User: What chemical problem does this site on the glycine cleavage system H protein from Paenibacillaceae pose for a minibinder?

Target sequence: MEIVQEYKYSEGHIWVRIDGNRATIGLTDFAQEEFGIIVFIELPEVGEKLTAGEPLGSMESVKTVTELYAPLSGQVLDINRELGSNPGLINMSPYHKGWILTMALEDPSELDGLWDAARYEQTYAHE

Starting binder sequence: MPPLTPEEREAVLDYRVRLQFESIALRALIRELKKKEERSEEEEALIAEYRRAIEERRLAMIAVIKTAAARGFEQQKFTPAYAERYAAAKAQ

Expert: The site is mostly strands and loops, with glutamates scattered around exposed hydrophobic residues such as the target's Phe40 and Val65. The binder's three helices must cover those nonpolar groups while accommodating the negative charges beside them. All structures and outcomes here are computational predictions, not experimental measurements.

User: What happens with R27Y+R31N in the binder's first helix?

Expert: The pair is predicted to be strongly deleterious. In the starting binder, Arg27 forms salt bridges with target Glu42 and Glu67 and a hydrogen bond with Ser58, while Arg31 pairs with target Glu48. The variant cannot be placed reliably, so its contacts are unknown. Losing two positive charges against an acidic surface is a plausible cause. The start remains the running best.

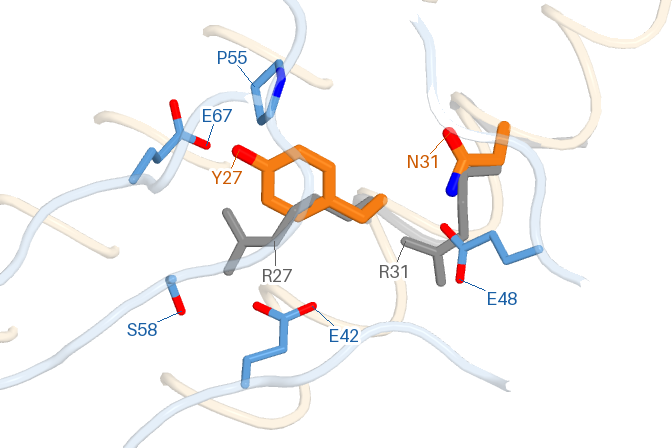
R27Y+R31N is laid onto the earlier pose near target Glu42, Glu48 and Glu67, with old side chains gray, new ones orange and target residues blue. Here and below, any dashes link polar atoms that lie close in one sampled model; the text goes by what most predictions agree on, which may be fewer bonds.

User: What about R16Y, in the same helix?

Expert: The modelled interaction gets stronger, making this the running best. Binder Arg16 forms a salt bridge with target Glu60, whereas Tyr16 hydrogen-bonds to that glutamate and rests against it. Meanwhile, binder Tyr82 loses its contacts with Glu60, and binder Gln76 leaves target Ile37. The new tyrosine may help by offering a polar partner and a packing surface in one side chain.

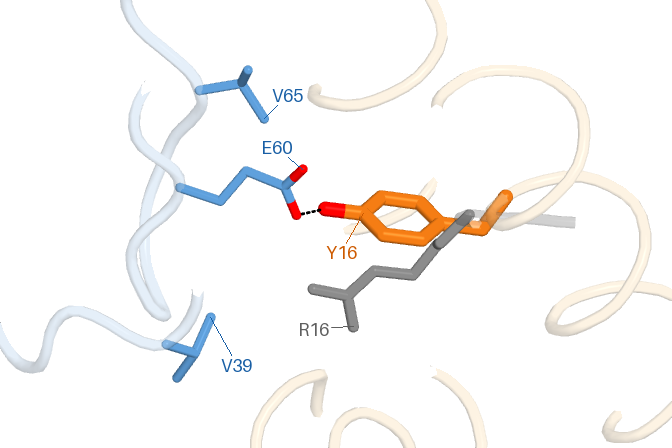
R16Y is shown with target Val39, Glu60 and Val65.

User: How does S23R fare on top of that?

Expert: It is predicted to be neutral and is not kept. Ser23, in the binder's first helix, has no consistent target contact, and arginine there reaches target Glu67 to form a salt bridge. Binder Arg27 already pairs with that glutamate, so a second partner may add little.

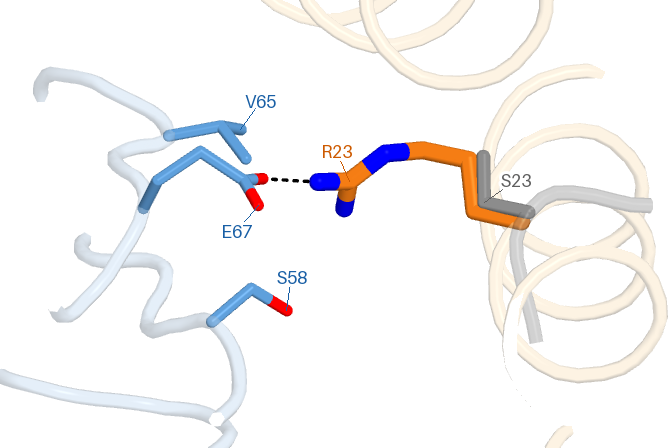
S23R is shown with target Ser58, Val65 and Glu67.

User: And R31K?

Expert: This change weakens the modelled interaction, so Arg31 stays. In the running best, that arginine lies against target Glu45 and Glu48 and forms salt bridges with both. Lysine holds no lasting contact, and the binder sits differently. Positive charge alone seems insufficient here, perhaps because arginine's broad guanidinium group spans two carboxylates more easily.

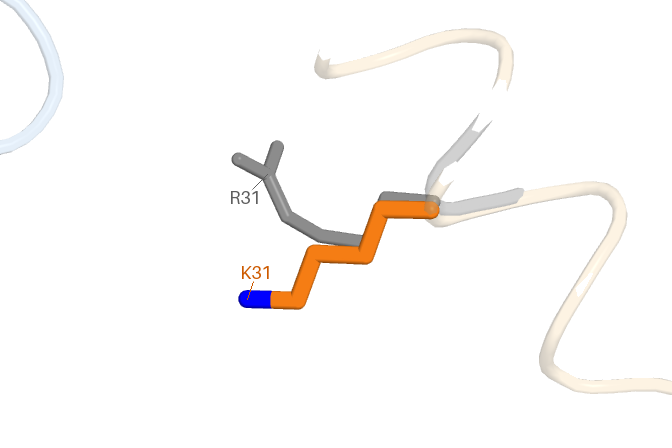
R31K is shown with the old binder laid onto the new pose.

User: What does R27N+R31K do?

Expert: The modelled interaction gets much weaker, and the pair is dropped. It replaces the arginines that pair with target Glu42, Glu67, Glu45 and Glu48, and no dependable binding arrangement emerges. R31K is already unfavorable alone, and this round does not reveal what R27N does by itself.

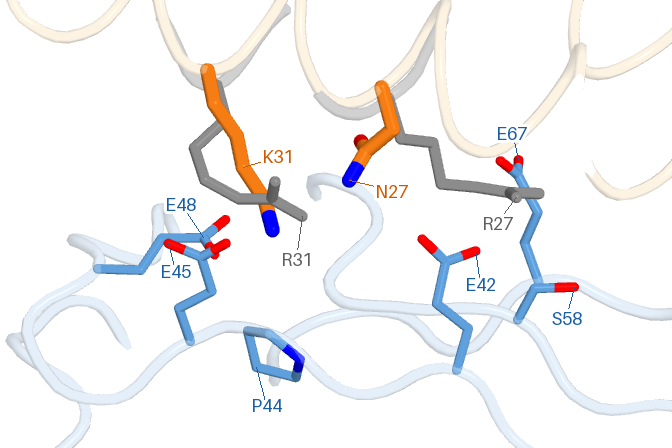
R27N+R31K is laid onto the earlier pose near target Glu42, Glu45, Glu48 and Glu67.

User: How about Q20R, one helical turn from binder Tyr16?

Expert: It is predicted to be strongly beneficial and joins R16Y in the running best. Binder Gln20 lies against target Phe40 and Glu60 and hydrogen-bonds to the latter. Arginine preserves that packing and replaces the hydrogen bond with a salt bridge, while binder Pro80 gains contact with target Val39. Arginine probably suits this spot because it can cover an aromatic ring and complement the adjacent charge.

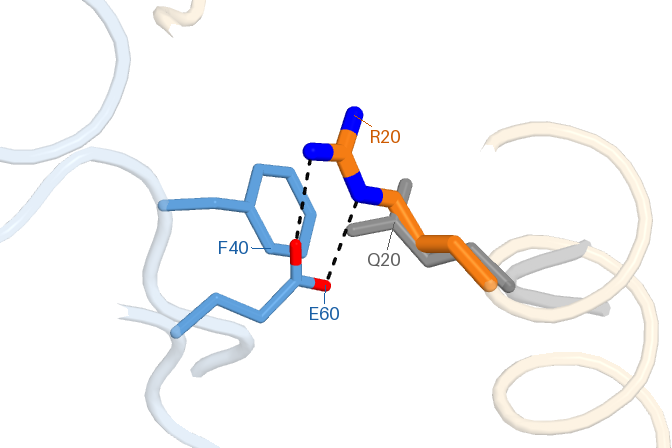
Q20R is shown with target Phe40 and Glu60.

User: In the second helix, what comes of R58Y+I62V?

Expert: Together they make the modelled interaction much weaker, and neither is kept. Binder Arg58 hydrogen-bonds to the backbone of target Val65 and touches Val65 and Thr66. Tyrosine touches Val65 and Glu67 but lacks that bond. The smaller valine at binder position 62 still meets target Thr64 and Val65, while the Pro80 contact disappears. The lost bond, lost charge or thinner packing could each contribute.

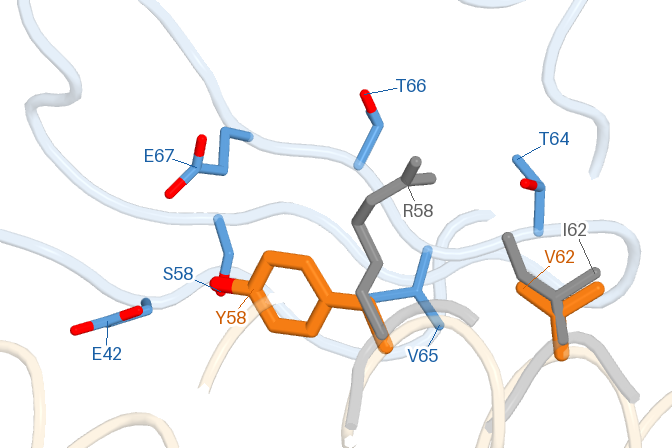
R58Y+I62V is shown with target Thr64, Val65, Thr66 and Glu67.

User: And K90L, in the third helix?

Expert: The prediction is neutral, leaving the running best unchanged. Neither lysine nor leucine at this binder position engages the target consistently.

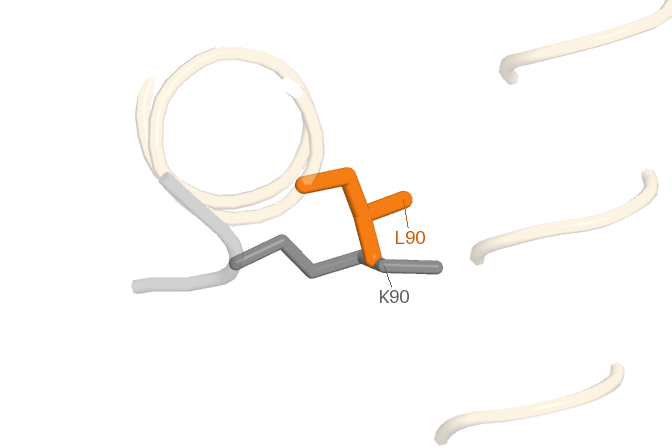
The binder's K90L change is shown in close-up.

User: What happens with I24G, in the first helix?

Expert: The modelled interaction stays about the same, and Ile24 is retained. That isoleucine rests on target Phe40 and Glu42, whereas glycine only grazes Glu42, and binder Pro80 loses its contact with target Val39. This packing appears dispensable despite lying within the interface.

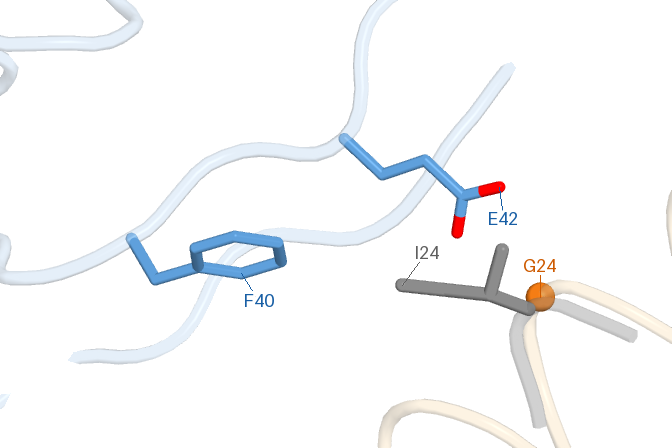
I24G is shown with target Phe40 and Glu42.

User: What about A69S+Q75I?

Expert: This pair is predicted to be beneficial, and both enter the running best. Position 69, in the binder's second helix, has no regular target contact before or after. In the third helix, Gln75 touches target Val62, but Ile75 has no stable partner. Neighboring binder Gln76 now settles against target Val39 and Ser61 and hydrogen-bonds to the Ser61 backbone, while Pro80 leaves Val39. The benefit may therefore be indirect, and neither change can be credited alone.

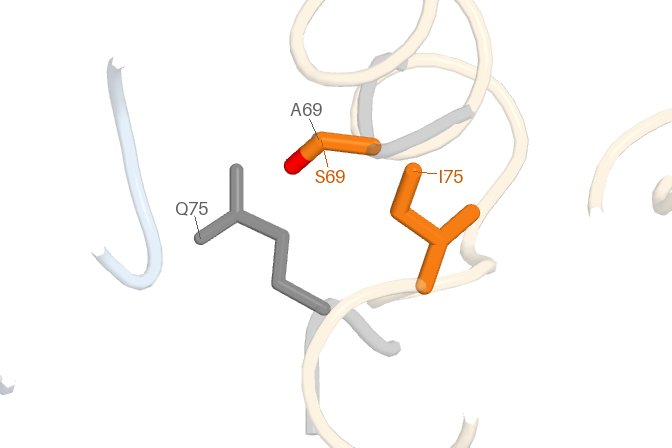
A69S+Q75I is shown with the old binder laid onto the new pose.

User: What does P3R do?

Expert: It is predicted to be neutral and is left out. This position sits in a loop near the binder's amino terminus, where neither proline nor arginine maintains contact with the target.

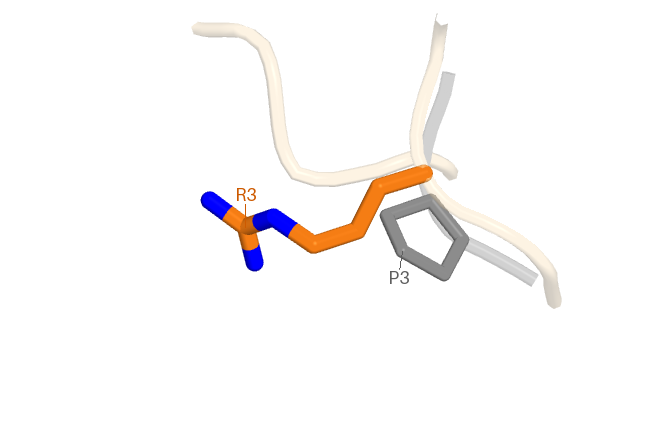
The binder's P3R change is shown in close-up.

User: And M61R, in the second helix?

Expert: The modelled strength hardly moves, so Met61 stays. Methionine packs against target Glu60 and Val65, and arginine keeps the Val65 contact while forming a salt bridge with Glu60. Binder Gln76 also gains a hydrogen bond to Glu60 but loses its packing against target Ser61. With binder Tyr16 and Arg20 already engaging Glu60, further partners may be redundant.

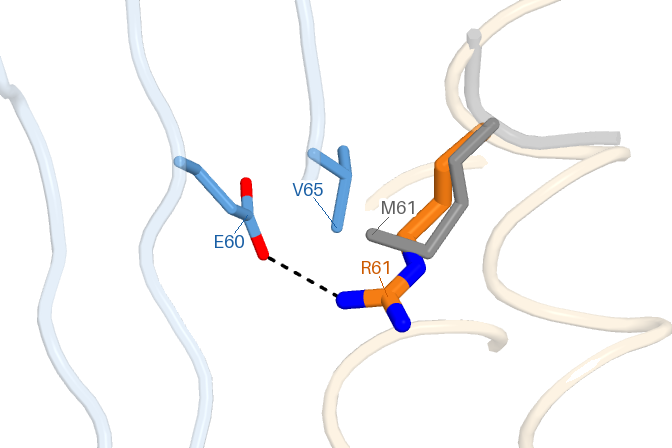
M61R is shown with target Glu60 and Val65.

User: How does I62S+Q76L turn out?

Expert: It is predicted to be deleterious and is not carried forward. Binder Ile62 packs against target Thr64 and Val65, while serine instead hydrogen-bonds to Thr64 and the Val65 backbone. Binder Leu76 keeps glutamine's contacts with target Val39, Ser61 and Val62 but loses the backbone hydrogen bond. The new polar contacts apparently fail to offset the losses, though the two changes cannot be separated.

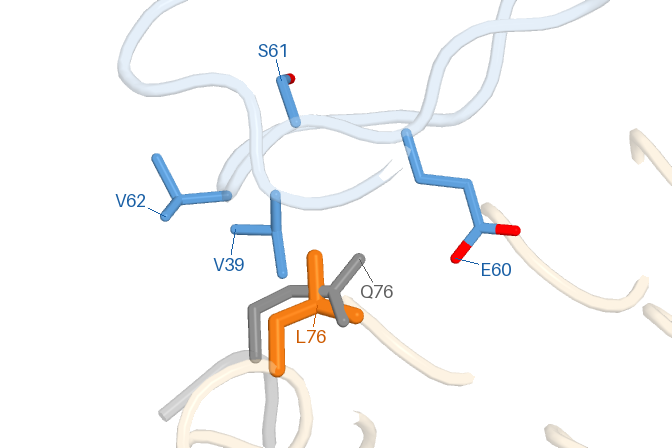
Q76L is shown with target Val39, Glu60, Ser61 and Val62.

User: What about R58M?

Expert: This round is neutral in the predictions, and Arg58 remains. Methionine gives up the hydrogen bond to the target's Val65 backbone but lies along Val65, Thr66 and Glu67. Elsewhere, binder Arg51 switches from target Glu54 to Glu67, and binder Arg31 loses target Glu45. The backbone bond thus seems replaceable, so its loss alone is unlikely to explain R58Y+I62V.

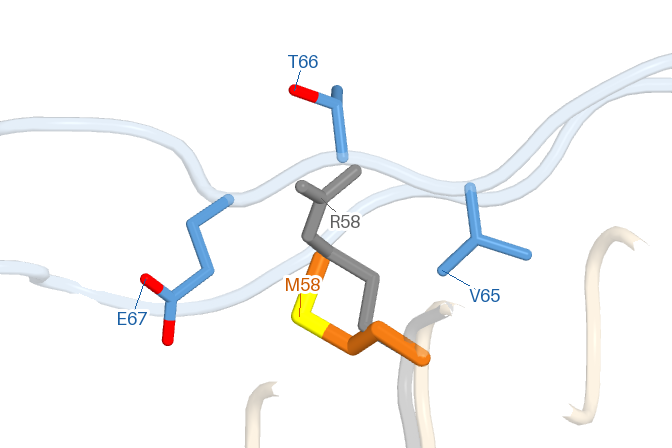
R58M is shown with target Val65, Thr66 and Glu67.

User: What follows from Y16E+R20Y?

Expert: A much weaker modelled interaction results, and the running best stands. Binder Tyr16 and Arg20 both engage target Glu60, with Arg20 also covering Phe40, but the variant has no trustworthy placement. Adding a negative charge near Glu60 while removing a positive one plausibly creates repulsion.

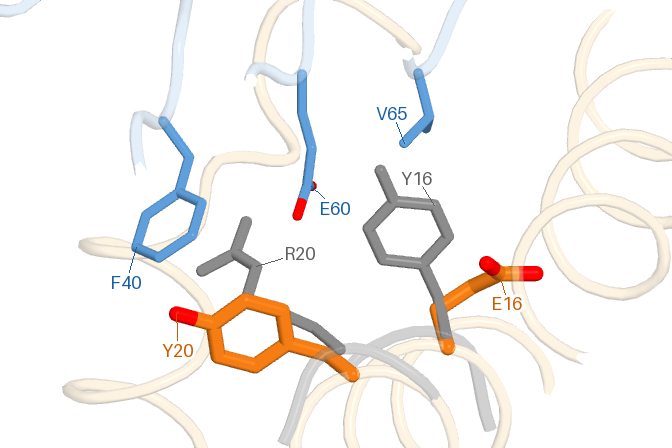
Y16E+R20Y is laid onto the earlier pose near target Phe40, Glu60 and Val65.

User: And K66R, in the second helix?

Expert: Predicted binding is essentially unchanged, so it is not adopted. Binder Lys66 has no persistent contact, and arginine only brushes target Lys63 and Thr64.

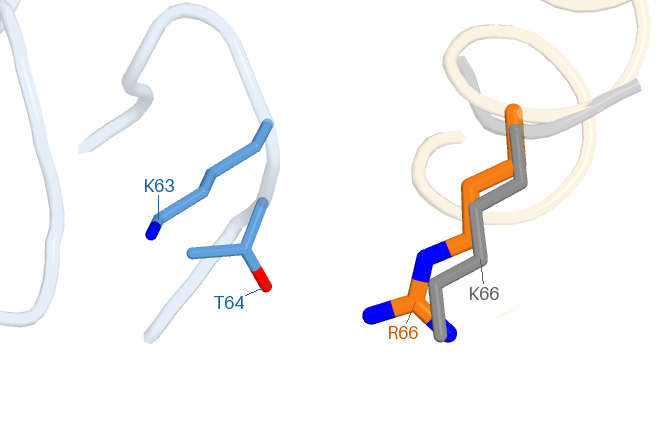
K66R is shown with target Lys63 and Thr64.

User: What does R27N do alone?

Expert: It is predicted to be neutral, and Arg27 stays. Asparagine gives up the salt bridges to target Glu42 and Glu67 but still touches Glu42 and hydrogen-bonds to it. Binder Gln76 also loses its packing against target Ser61. The charge at position 27 appears optional while Arg31 is present, although R27N+R31K suggests it matters more once Arg31 is replaced.

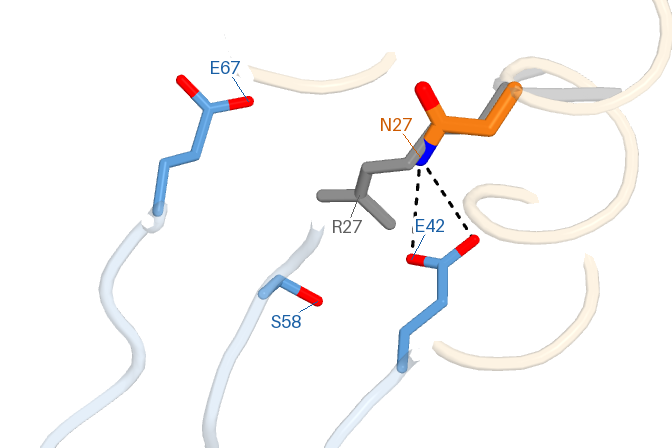
R27N is shown with target Glu42, Ser58 and Glu67.

User: Which design is best overall?

Expert: The design carrying R16Y+Q20R+A69S+Q75I is best, with a confidently modelled interface and a much stronger predicted interaction than the start.

Final sequence: MPPLTPEEREAVLDYYVRLRFESIALRALIRELKKKEERSEEEEALIAEYRRAIEERRLAMIAVIKTASARGFEIQKFTPAYAERYAAAKAQ

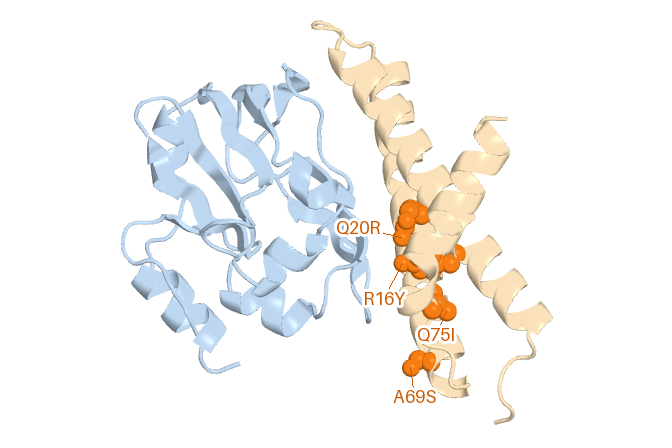
The whole final complex shows the target in pale blue and the binder in pale orange, with side chains that differ from the start as orange spheres.

User: What does this target want from a binder?

Expert: The predictions favor side chains that combine packing with a polar interaction. On the binder's first helix, that means tyrosine at 16 and arginine at 20 around target Glu60, with the arginine also covering Phe40, and arginine at 31 against target Glu45 and Glu48. They also favor Ile62 against target Thr64 and Val65, and Gln76 at the target's Ser61 backbone, accompanied by Ser69 and Ile75, though that evidence comes from paired changes.

Binder positions 24, 27, 58 and 61 each tolerate the single replacement tried, and extra salt bridges to already paired glutamates bring no predicted gain. The predictions argue against lysine at 31, replacing both Arg27 and Arg31, and the combinations Y16E+R20Y, R58Y+I62V and I62S+Q76L.